The target is a lipocalin-like domain-containing protein from Tenacibaculum, and the sequence below may be one domain of it. The binder is a 69-residue minibinder built from three helices. No binding was measured here: every structure and every verdict on binding came out of a computation.

Target sequence: MKKLKTLGVLLICLIVNISCSDNDSNVELSDKQNLTKKTWTFDKFKFLDSSNNNGKYTSEDFQNKVNTLYNSLTMEFNDSGKGTLKSNSSQLIKNFTWKLTDNKLEMTLPNPNEATDDVVTYNITINNSQLALTMTEELVIFINGDELNVRGLQYYK

Starting binder sequence: MDKKYYWQLFIAILELLAKIIEKETGKPPTAEEVEKAFEKFQKQYSKYRNGELSKEEFKEYIKRLEDAA

Here is the predicted structure of the unmutated complex.
């Protein structure tokens, strides 16, 4: 059964492999499949806007600050709807849950010490080599002690 | 005020604390060291959220962390 079926399966696999070879050259993975198949490493932040900057800091200032803060950050999304956020520099490991509906990614970070869950929503664009998270709400950062709200794109590779 | 992503703020604070610890000890921090320092931050943050610490006092605290890193 194992090896004799291999000869018959080989002939079928040759026909199927010709189709699979086309499949290999033309396979389009779903956004969920792309998201879950690799560990995503932070690449760069692109500034979009800030509700409270009032002209004080440039887009480069925001980009440099966020790039510094996130430079060792990785994310992994598994098929169960769970994920892991890691930072090598701080030894941070945070578990989260996630849900992808079309291009909308919702990430939930349970924090019993905060009494509230943080639900973060992104619009995503993804392929096999780049994940772009477009922020739908602002994050809070500090530049020279100033509390600033910033929205942008987070790129992962 | 618009909704803000506070867990990402906490990631940024953890990175600052890690840099402070490494500067003080001369070696990469352990997870326990970062966690203990973060507990101190969480106490200050809780005071800020419940009104025991003013916005200006909390901004000064954050600036001291940034300056120490």
């Amino acid at each position: 059964m194992k090896k004799l079926k291999t000869l018959g399966v080989l002939l079928i696999c040759l026909i199927v492999n010709i189709s699979c070879s086309d499949n290999d050259s033309n396979v389009e993975l779903s956004d969920k499949q792309n998201l879950t198949k690799k560990t995503w490493t932070f690449d760069k932040f692109k500034f979009l806007d800030s509700s409270n900057n009032n002209g004080k800091y440039t887009s480069e200032d925001f980009q440099n600050k966020v790039n510094t803060l996130y430079n060792s950050l990785t994310m992994e999304f598994n098929d169960s709807g769970k994920g892991t956020l890691k930072s090598n520099s701080s030894q941070l490991i945070k578990n989260f849950t996630w849900k992808l509906t079309d291009n909308k990614l919702e990430m939930t970070l349970p924090n019993p010490n905060e009494a509230t869950d943080d639900v973060v929503t992104y619009n995503i664009t993804i392929n096999n080599s780049q994940l772009a998270l477009t922020m739908t709400e602002e994050l809070v950062i500090f530049i020279n002690g100033d509390e600033l709200n910033v929205r942008g794109l987070q790129y992962y590779k | 005020m618009d909704k803000k992503y506070y867990w990402q703020l906490f990631i940024a604070i953890l990175e600052l604390l890690a840099k402070i610890i490494e500067k003080e000890t001369g070696k990469p921090p352990t997870a326990e060291e970062v966690e203990k320092a973060f507990e101190k931050f969480q106490k200050q943050y809780s005071k800020y959220r419940n009104g025991e610490l003013s916005k200006e006092e909390f901004k000064e605290y954050i600036k001291r962390l940034e300056d120490a890193a």

In the starting model, the binder's helix 1 lay across the target and made most of the contacts. Its Trp7 packed on the target's Leu85, Met107, Leu109, Asp118 and Val120, while Ile11 sat against Tyr70, Leu73, Leu85 and Leu92. Gln8 hydrogen-bonded to Tyr122, and Glu15 to Ser87, Ser89 and Ser90. Helix 2 added light packing on Gln91 and Ser90 through Ala31 and Val34. Helix 3 covered the other edge, where Ile62 packed on Phe142, Lys59 formed a salt bridge with Asp146, and Glu66 formed one with Lys65. The site was therefore a greasy patch with charged and polar residues around it.

Each step below was compared with the incumbent, the best design up to that point.

## Step 1: Tyr5Leu

Tyr5, in the binder's helix 1, packed on the target's Glu137 and Leu139. The swap put a smaller, purely greasy side chain there. It was predicted to be harmless, with binding about the same, and the incumbent stayed as it was. Leu5 made no lasting contact with the target, which suggests that the tyrosine's packing had contributed little.

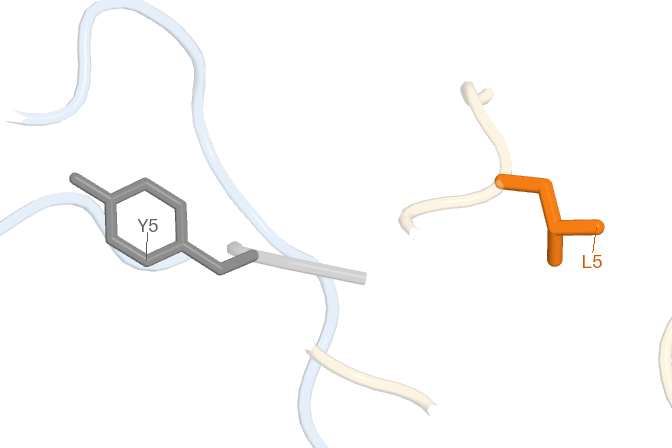
Close-up of the binder's Tyr5Leu, with the old side chain in gray, the new one in orange and no target residue near enough to be drawn. Here and below, any dashes link polar atoms that lie close in one sampled model; a bond that most other predictions lack is treated as absent in the text.

## Step 2: Lys3Ile + Tyr5Gly + Gln8Tyr

All three positions are in helix 1. Lys3 only grazed the target's Glu137 and Glu138, Tyr5 packed on Glu137 and Leu139, and Gln8 hydrogen-bonded to Tyr122 while packing on Leu139. Together the swaps were predicted to strengthen binding, and all three were carried forward. Tyr8 kept both of Gln8's contacts and added packing on Tyr70 and Val120. The backbone of Gly5 now hydrogen-bonded to Asp118, whereas Ile3 touched nothing steadily. The wider aromatic surface at position 8 is a likely contributor, but the three swaps were not separated.

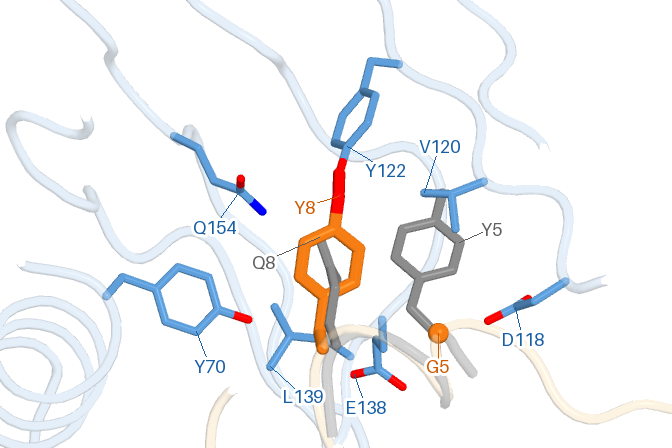
Close-up of the binder's Gln8Tyr and Tyr5Gly, with the target's Tyr70, Asp118, Val120, Tyr122, Glu138, Leu139 and Gln154.

## Step 3: Trp7Gln + Tyr8His

In the incumbent, Trp7 packed on the target's Lys94, Leu109 and Asp118, and its backbone hydrogen-bonded to Asp118. Tyr8 packed on Tyr70, Val120, Tyr122 and Leu139 and hydrogen-bonded to Tyr122. The predicted effect of the pair was negative, so neither swap was kept. Gln7 packed only on Asp118. His8 hydrogen-bonded to Tyr70 and Tyr122 but packed on just Val120 and Leu139. The probable cause is the loss of aromatic, greasy surface, though the share of each swap is unknown.

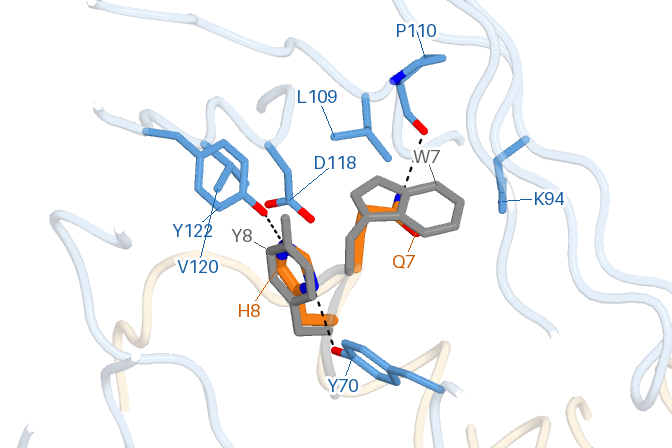
Close-up of the binder's Tyr8His and Trp7Gln, with the target's Tyr70, Lys94, Leu109, Pro110, Asp118, Val120 and Tyr122.

## Step 4: Tyr6Phe + Ile11Val

Tyr6 touched the target through a backbone hydrogen bond to Asp118, and Ile11 packed on Tyr70, Leu73 and Leu85. With both swaps in place, predicted affinity was lower, and the incumbent was retained. Phe6 merely brushed Asn111, Pro112 and Asp118, and the backbone hydrogen bonds from positions 5 and 6 to Asp118 were gone. Val11 no longer packed on Leu85, perhaps because it is smaller than isoleucine. Which swap mattered more cannot be told.

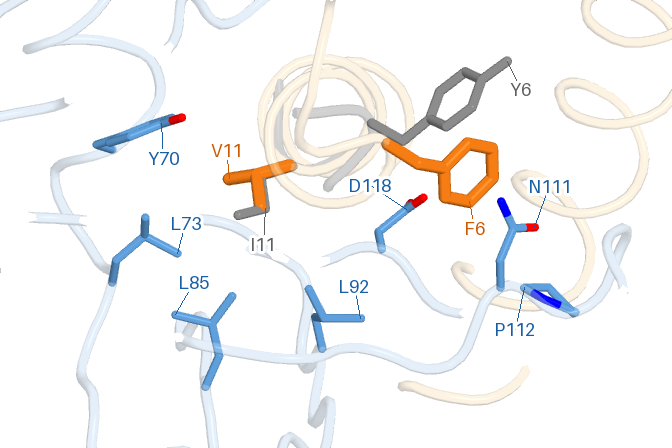
Close-up of the binder's Ile11Val and Tyr6Phe, with the target's Tyr70, Leu73, Leu85, Leu92, Asn111, Pro112 and Asp118.

## Step 5: Ala12Phe + Ile62Val

Ala12, in helix 1, came only just within reach of the target's Leu69. Ile62, in helix 3, packed on Phe142 and Gly145. The modelled interface improved by a large margin, and both swaps joined the incumbent. Phe12 packed on Lys65, Leu69, Ile141 and Phe142, while Val62 kept the contacts of the old isoleucine. Glu66 also gained packing on Phe142 and Ile143. The big aromatic ring filling greasy space is the likelier source of the gain, although the two swaps were not tried apart.

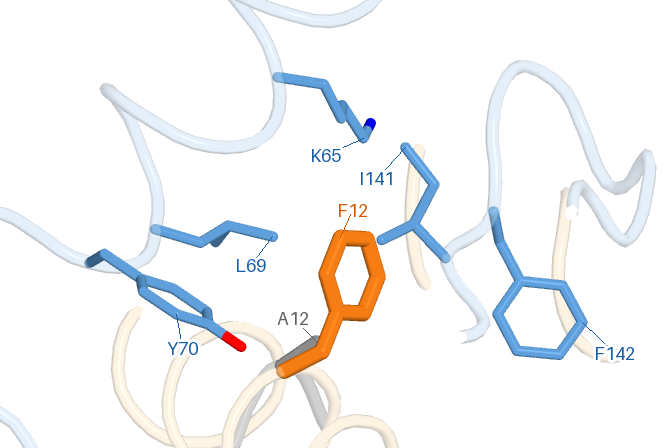
Close-up of the binder's Ala12Phe, with the target's Lys65, Leu69, Tyr70, Ile141 and Phe142.

## Step 6: Ala18Gly + Val34Ile + Val62Arg

Ala18 in helix 1 and Val34 in helix 2 both packed on the target's Ser90, and Val62 packed on Phe142 and Gly145. This trio was predicted to weaken binding and was dropped. On paper Arg62 did well, with a salt bridge to Glu147 and a hydrogen bond to the backbone of Gly145, and Ile34 reached Gln91 as well. Against that, Gly18 barely met Ser89 and Ser90, Lys19 lost its packing on Leu69, and Phe58 lost Phe142. The new polar contacts seemingly did not make up for lost packing, but no single swap can be blamed.

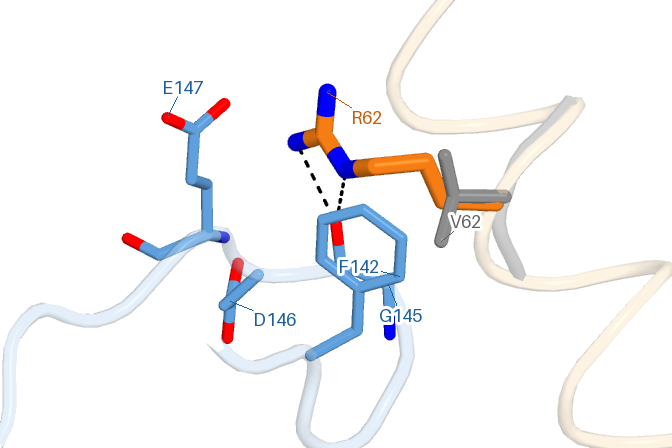
Close-up of the binder's Val62Arg, with the target's Phe142, Gly145, Asp146 and Glu147.

## Step 7: Tyr48Lys

Tyr48, in helix 2, lay at the margin of the interface and had only a faint contact with the target's Glu147. The predicted effect of the swap was positive, and Lys48 was carried forward. It formed a salt bridge with Glu147. A positive charge facing a negative one is the simplest explanation, and here no other swap clouds it.

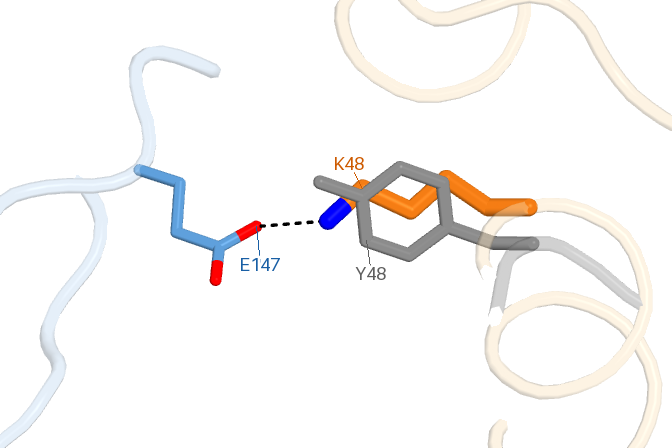
Close-up of the binder's Tyr48Lys, with the target's Glu147.

## Step 8: Lys4Gln + Ile11Val

Lys4, near the start of helix 1, packed on the target's Glu137, and Ile11 on Tyr70, Leu73 and Leu85. The pair was predicted to be strongly harmful, so the incumbent did not change. The model could not place this variant reliably, which leaves no new contacts to read. Gln4 lacks the positive charge that had sat beside Glu137, and that may have contributed, but the two swaps cannot be told apart.

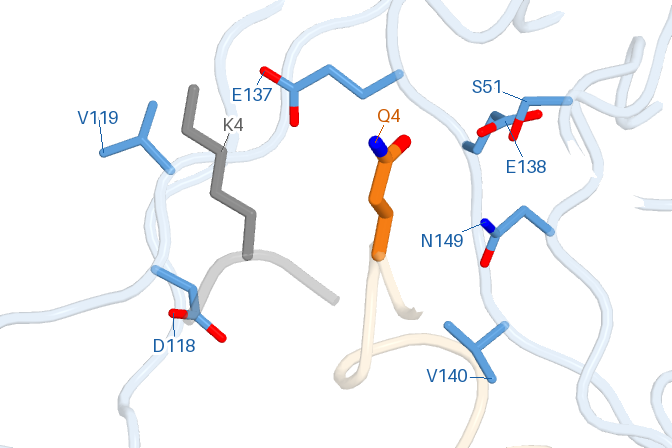
Close-up of the binder's Lys4Gln, laid onto the earlier design's pose, with the target's Ser51, Asp118, Val119, Glu137, Glu138, Val140 and Asn149.

## Step 9: Glu15Asn + Glu66Gln

Glu15 packed on the target's Leu69 and hydrogen-bonded to Ser87, Ser89 and Ser90. Glu66, in helix 3, formed a salt bridge with Lys65, hydrogen-bonded to the backbone of Asn144 and Gly145, and packed on Phe142, Ile143 and Asn144. Predicted affinity was far lower with both swapped, and neither was kept. Again no dependable placement emerged. Both swaps removed a negative charge, and the one at 66 had been paired with Lys65, a plausible but unseparated cause.

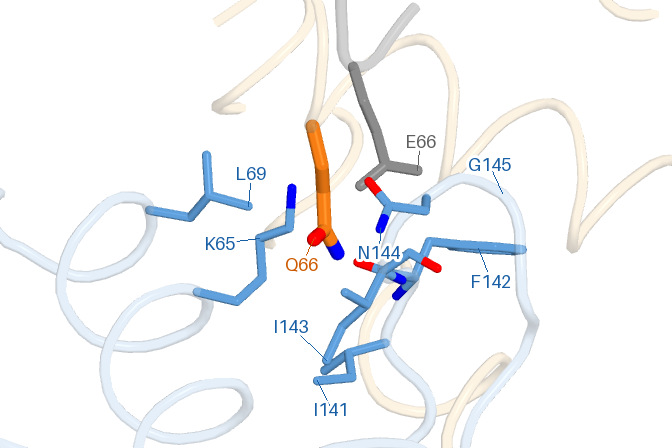
Close-up of the binder's Glu66Gln, laid onto the earlier design's pose, with the target's Lys65, Leu69, Ile141, Phe142, Ile143, Asn144 and Gly145.

## Step 10: Glu15Asn

Here the position 15 swap was tried alone, against the same glutamate contacts with Leu69 and the three serines. The modelled interface deteriorated, though less severely than in Step 9, and Glu15 stayed. Asn15 nevertheless kept every one of those contacts and added a hydrogen bond to the backbone of Leu69. The contacts do not explain the loss.

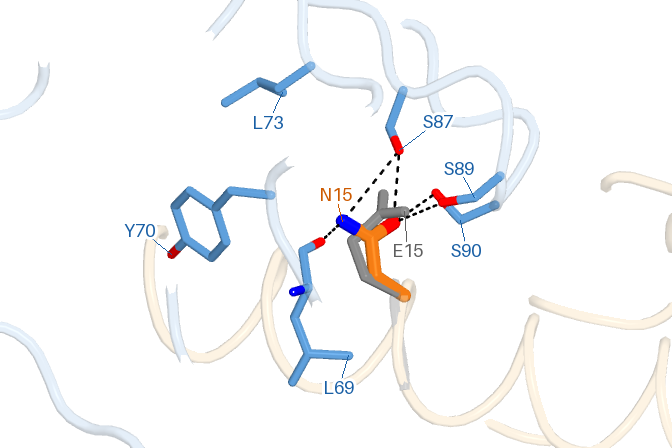
Close-up of the binder's Glu15Asn, with the target's Leu69, Tyr70, Leu73, Ser87, Ser89 and Ser90.

## Step 11: Pro28Arg

Pro28 sits in a binder loop and had no lasting contact with the target. Even so, the swap was predicted to be very harmful, and it was rejected. The variant had no trustworthy pose, and since the proline touched nothing, the contacts offer no reason.

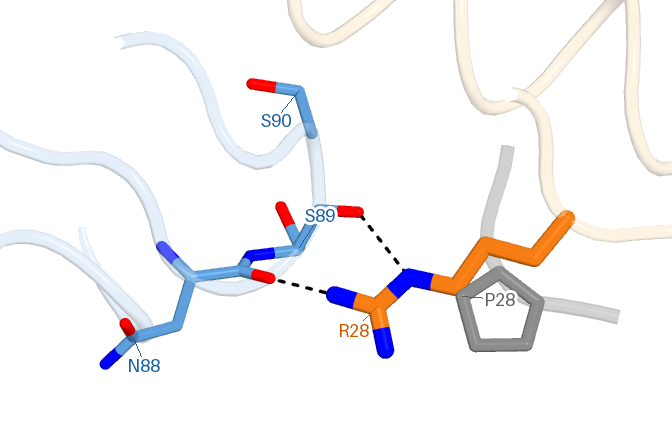
Close-up of the binder's Pro28Arg, with the target's Asn88, Ser89 and Ser90.

## Step 12: Trp7Met

Trp7 packed on the target's Leu85, Lys94, Leu109 and Asp118. Replacing it was predicted to weaken binding greatly, and the tryptophan remained. Met7 packed on Leu109 and Val120 only. Methionine is greasy but smaller and not aromatic, so it probably could not cover the same surface.

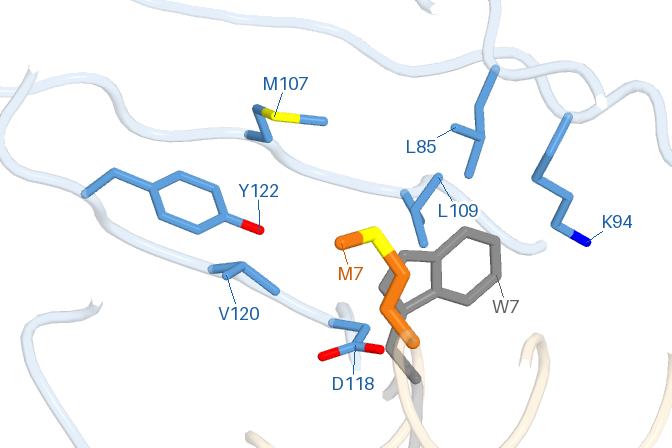
Close-up of the binder's Trp7Met, with the target's Leu85, Lys94, Met107, Leu109, Asp118, Val120 and Tyr122.

## Step 13: Asp2His + Ile13Met

Asp2, in the loop before helix 1, made no steady contact with the target, while Ile13 packed on Phe142. A large negative effect was predicted for the pair, and the incumbent held. The model gave no reliable position for the variant, so the contacts cannot show which swap did the damage.

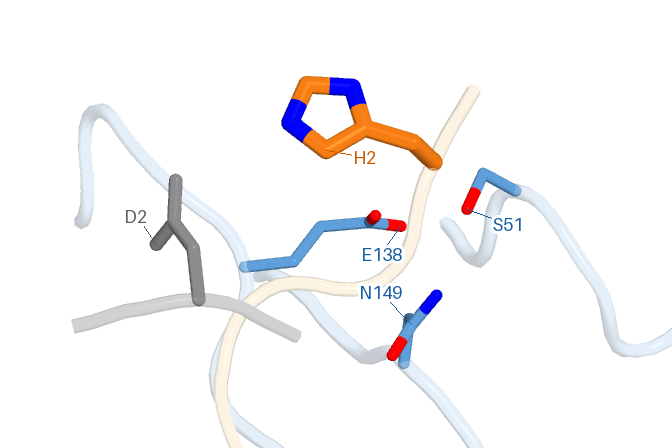
Close-up of the binder's Asp2His, laid onto the earlier design's pose, with the target's Ser51, Glu138 and Asn149.

## Step 14: Asp2His

This step tested the loop swap by itself, again starting from an aspartate without steady contacts. Alone, it was still predicted to be strongly harmful, and Asp2 was kept. His2 skimmed Glu114, Thr116 and Asp118. Elsewhere, Trp7 lost Lys94, Ile11 lost Leu73 and Leu16 lost Leu69. That lost packing may account for part of the drop, but why a swap at position 2 should cause it is unclear.

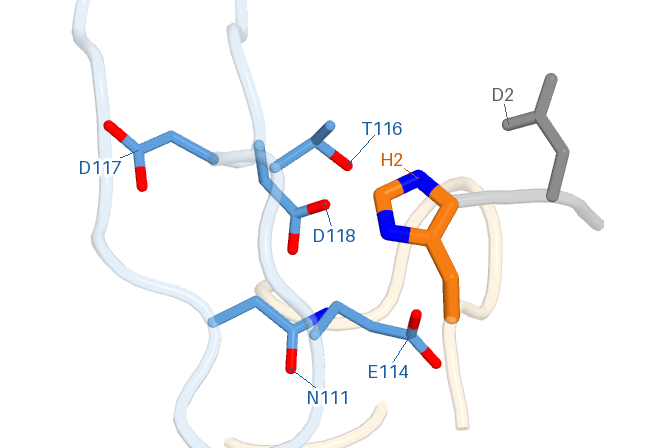
Close-up of the binder's Asp2His, with the old binder laid onto the new pose and the target's Asn111, Glu114, Thr116, Asp117 and Asp118.

## Step 15: Phe12Leu + Lys48Glu + Glu66Asp

Phe12 packed on the target's Lys65, Leu69, Ile141 and Phe142, Lys48 held its salt bridge with Glu147, and Glu66 had its salt bridge, backbone hydrogen bonds and packing. Binding was predicted to be much weaker, and none of the three was adopted. The binder shifted on the target. Leu12 reached only Leu69, Glu48 made no steady contact, and Asp66 kept Lys65 and Phe142 but lost the rest. Smaller side chains at 12 and 66, and a negative charge near Glu147, all fit the result, in unknown proportions.

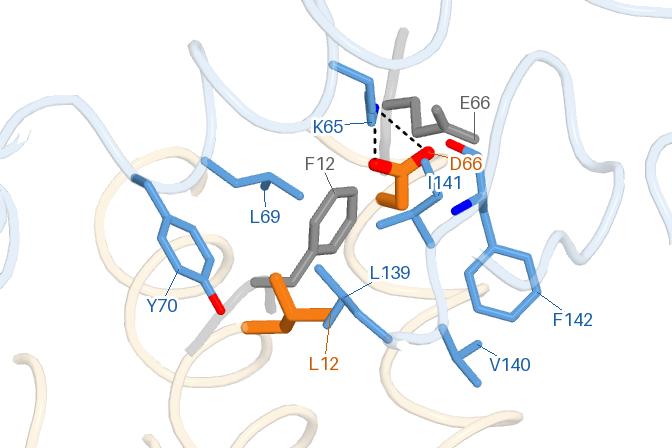
Close-up of the binder's Phe12Leu and Glu66Asp, with the target's Lys65, Leu69, Tyr70, Leu139, Val140, Ile141 and Phe142.

## Step 16: Phe10Leu + Lys19Met + Glu66Gln

Phe10 packed on the target's Leu92, Lys19 on Thr68 and Leu69, and Glu66 made the contacts given in Step 9. The trio was predicted to be severely harmful and was set aside. No credible pose came back. The lost charge at 66 is one possible cause among three swaps.

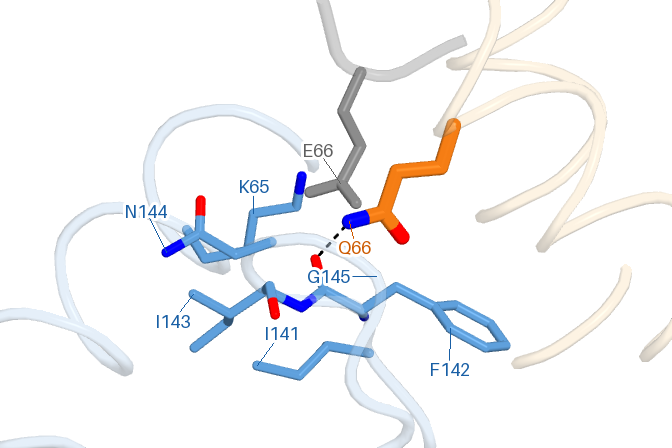
Close-up of the binder's Glu66Gln, with the target's Lys65, Ile141, Phe142, Ile143, Asn144 and Gly145.

## Step 17: Glu66Gln

Last came the position 66 swap on its own, against the full set of glutamate contacts. By itself it was predicted to weaken binding by a large margin, so Glu66 stayed. The pose was again unreliable. Glutamine is close to glutamate in size but carries no charge, so losing the salt bridge with Lys65 is the likely reason.

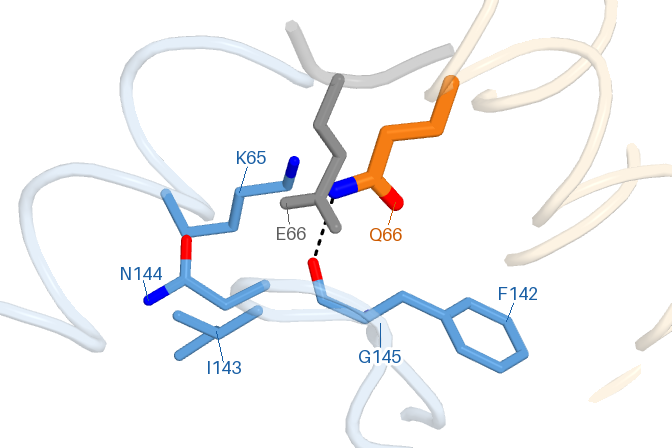
Close-up of the binder's Glu66Gln, with the target's Lys65, Phe142, Ile143, Asn144 and Gly145.

## The overall best

The best design was the incumbent from Step 7, which carries Lys3Ile, Tyr5Gly, Gln8Tyr, Ala12Phe, Tyr48Lys and Ile62Val. Its predicted affinity was far higher than that of the starting design.

Final binder sequence: MDIKGYWYLFIFILELLAKIIEKETGKPPTAEEVEKAFEKFQKQYSKKRNGELSKEEFKEYVKRLEDAA

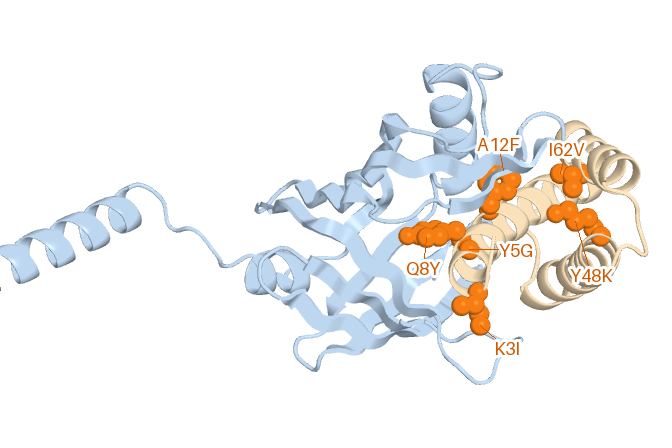
The whole final complex, with the target in pale blue, the binder in pale orange and the side chains that differ from the start as orange spheres.

## What this target wants from a binder

The predictions favored a helix 1 with large greasy and aromatic side chains against the target's patch. Trp7 had the clearest support, since methionine alone was much worse. Tyr8 and Phe12 looked valuable too, but both arrived alongside other swaps. Ile11 seemed better than valine, which appeared only in losing pairs. Position 5 was forgiving: leucine changed little, and glycine was part of a winning trio.

Around the patch, charge had to match. Glu66 was needed opposite Lys65, and removing its charge alone was very costly. Lys48 suited Glu147. Glu15 was preferred beside the serines, although the contacts do not say why asparagine was worse. At position 62, valine belonged to a winning pair and arginine to a losing trio, so a small greasy residue looks safer there.

The predictions argued against shrinking the aromatic residues, neutralizing Glu66, or placing negative charge near Glu147. They also favored leaving Asp2 and Pro28 alone: neither touched the target steadily, yet each single swap there was predicted to be very harmful.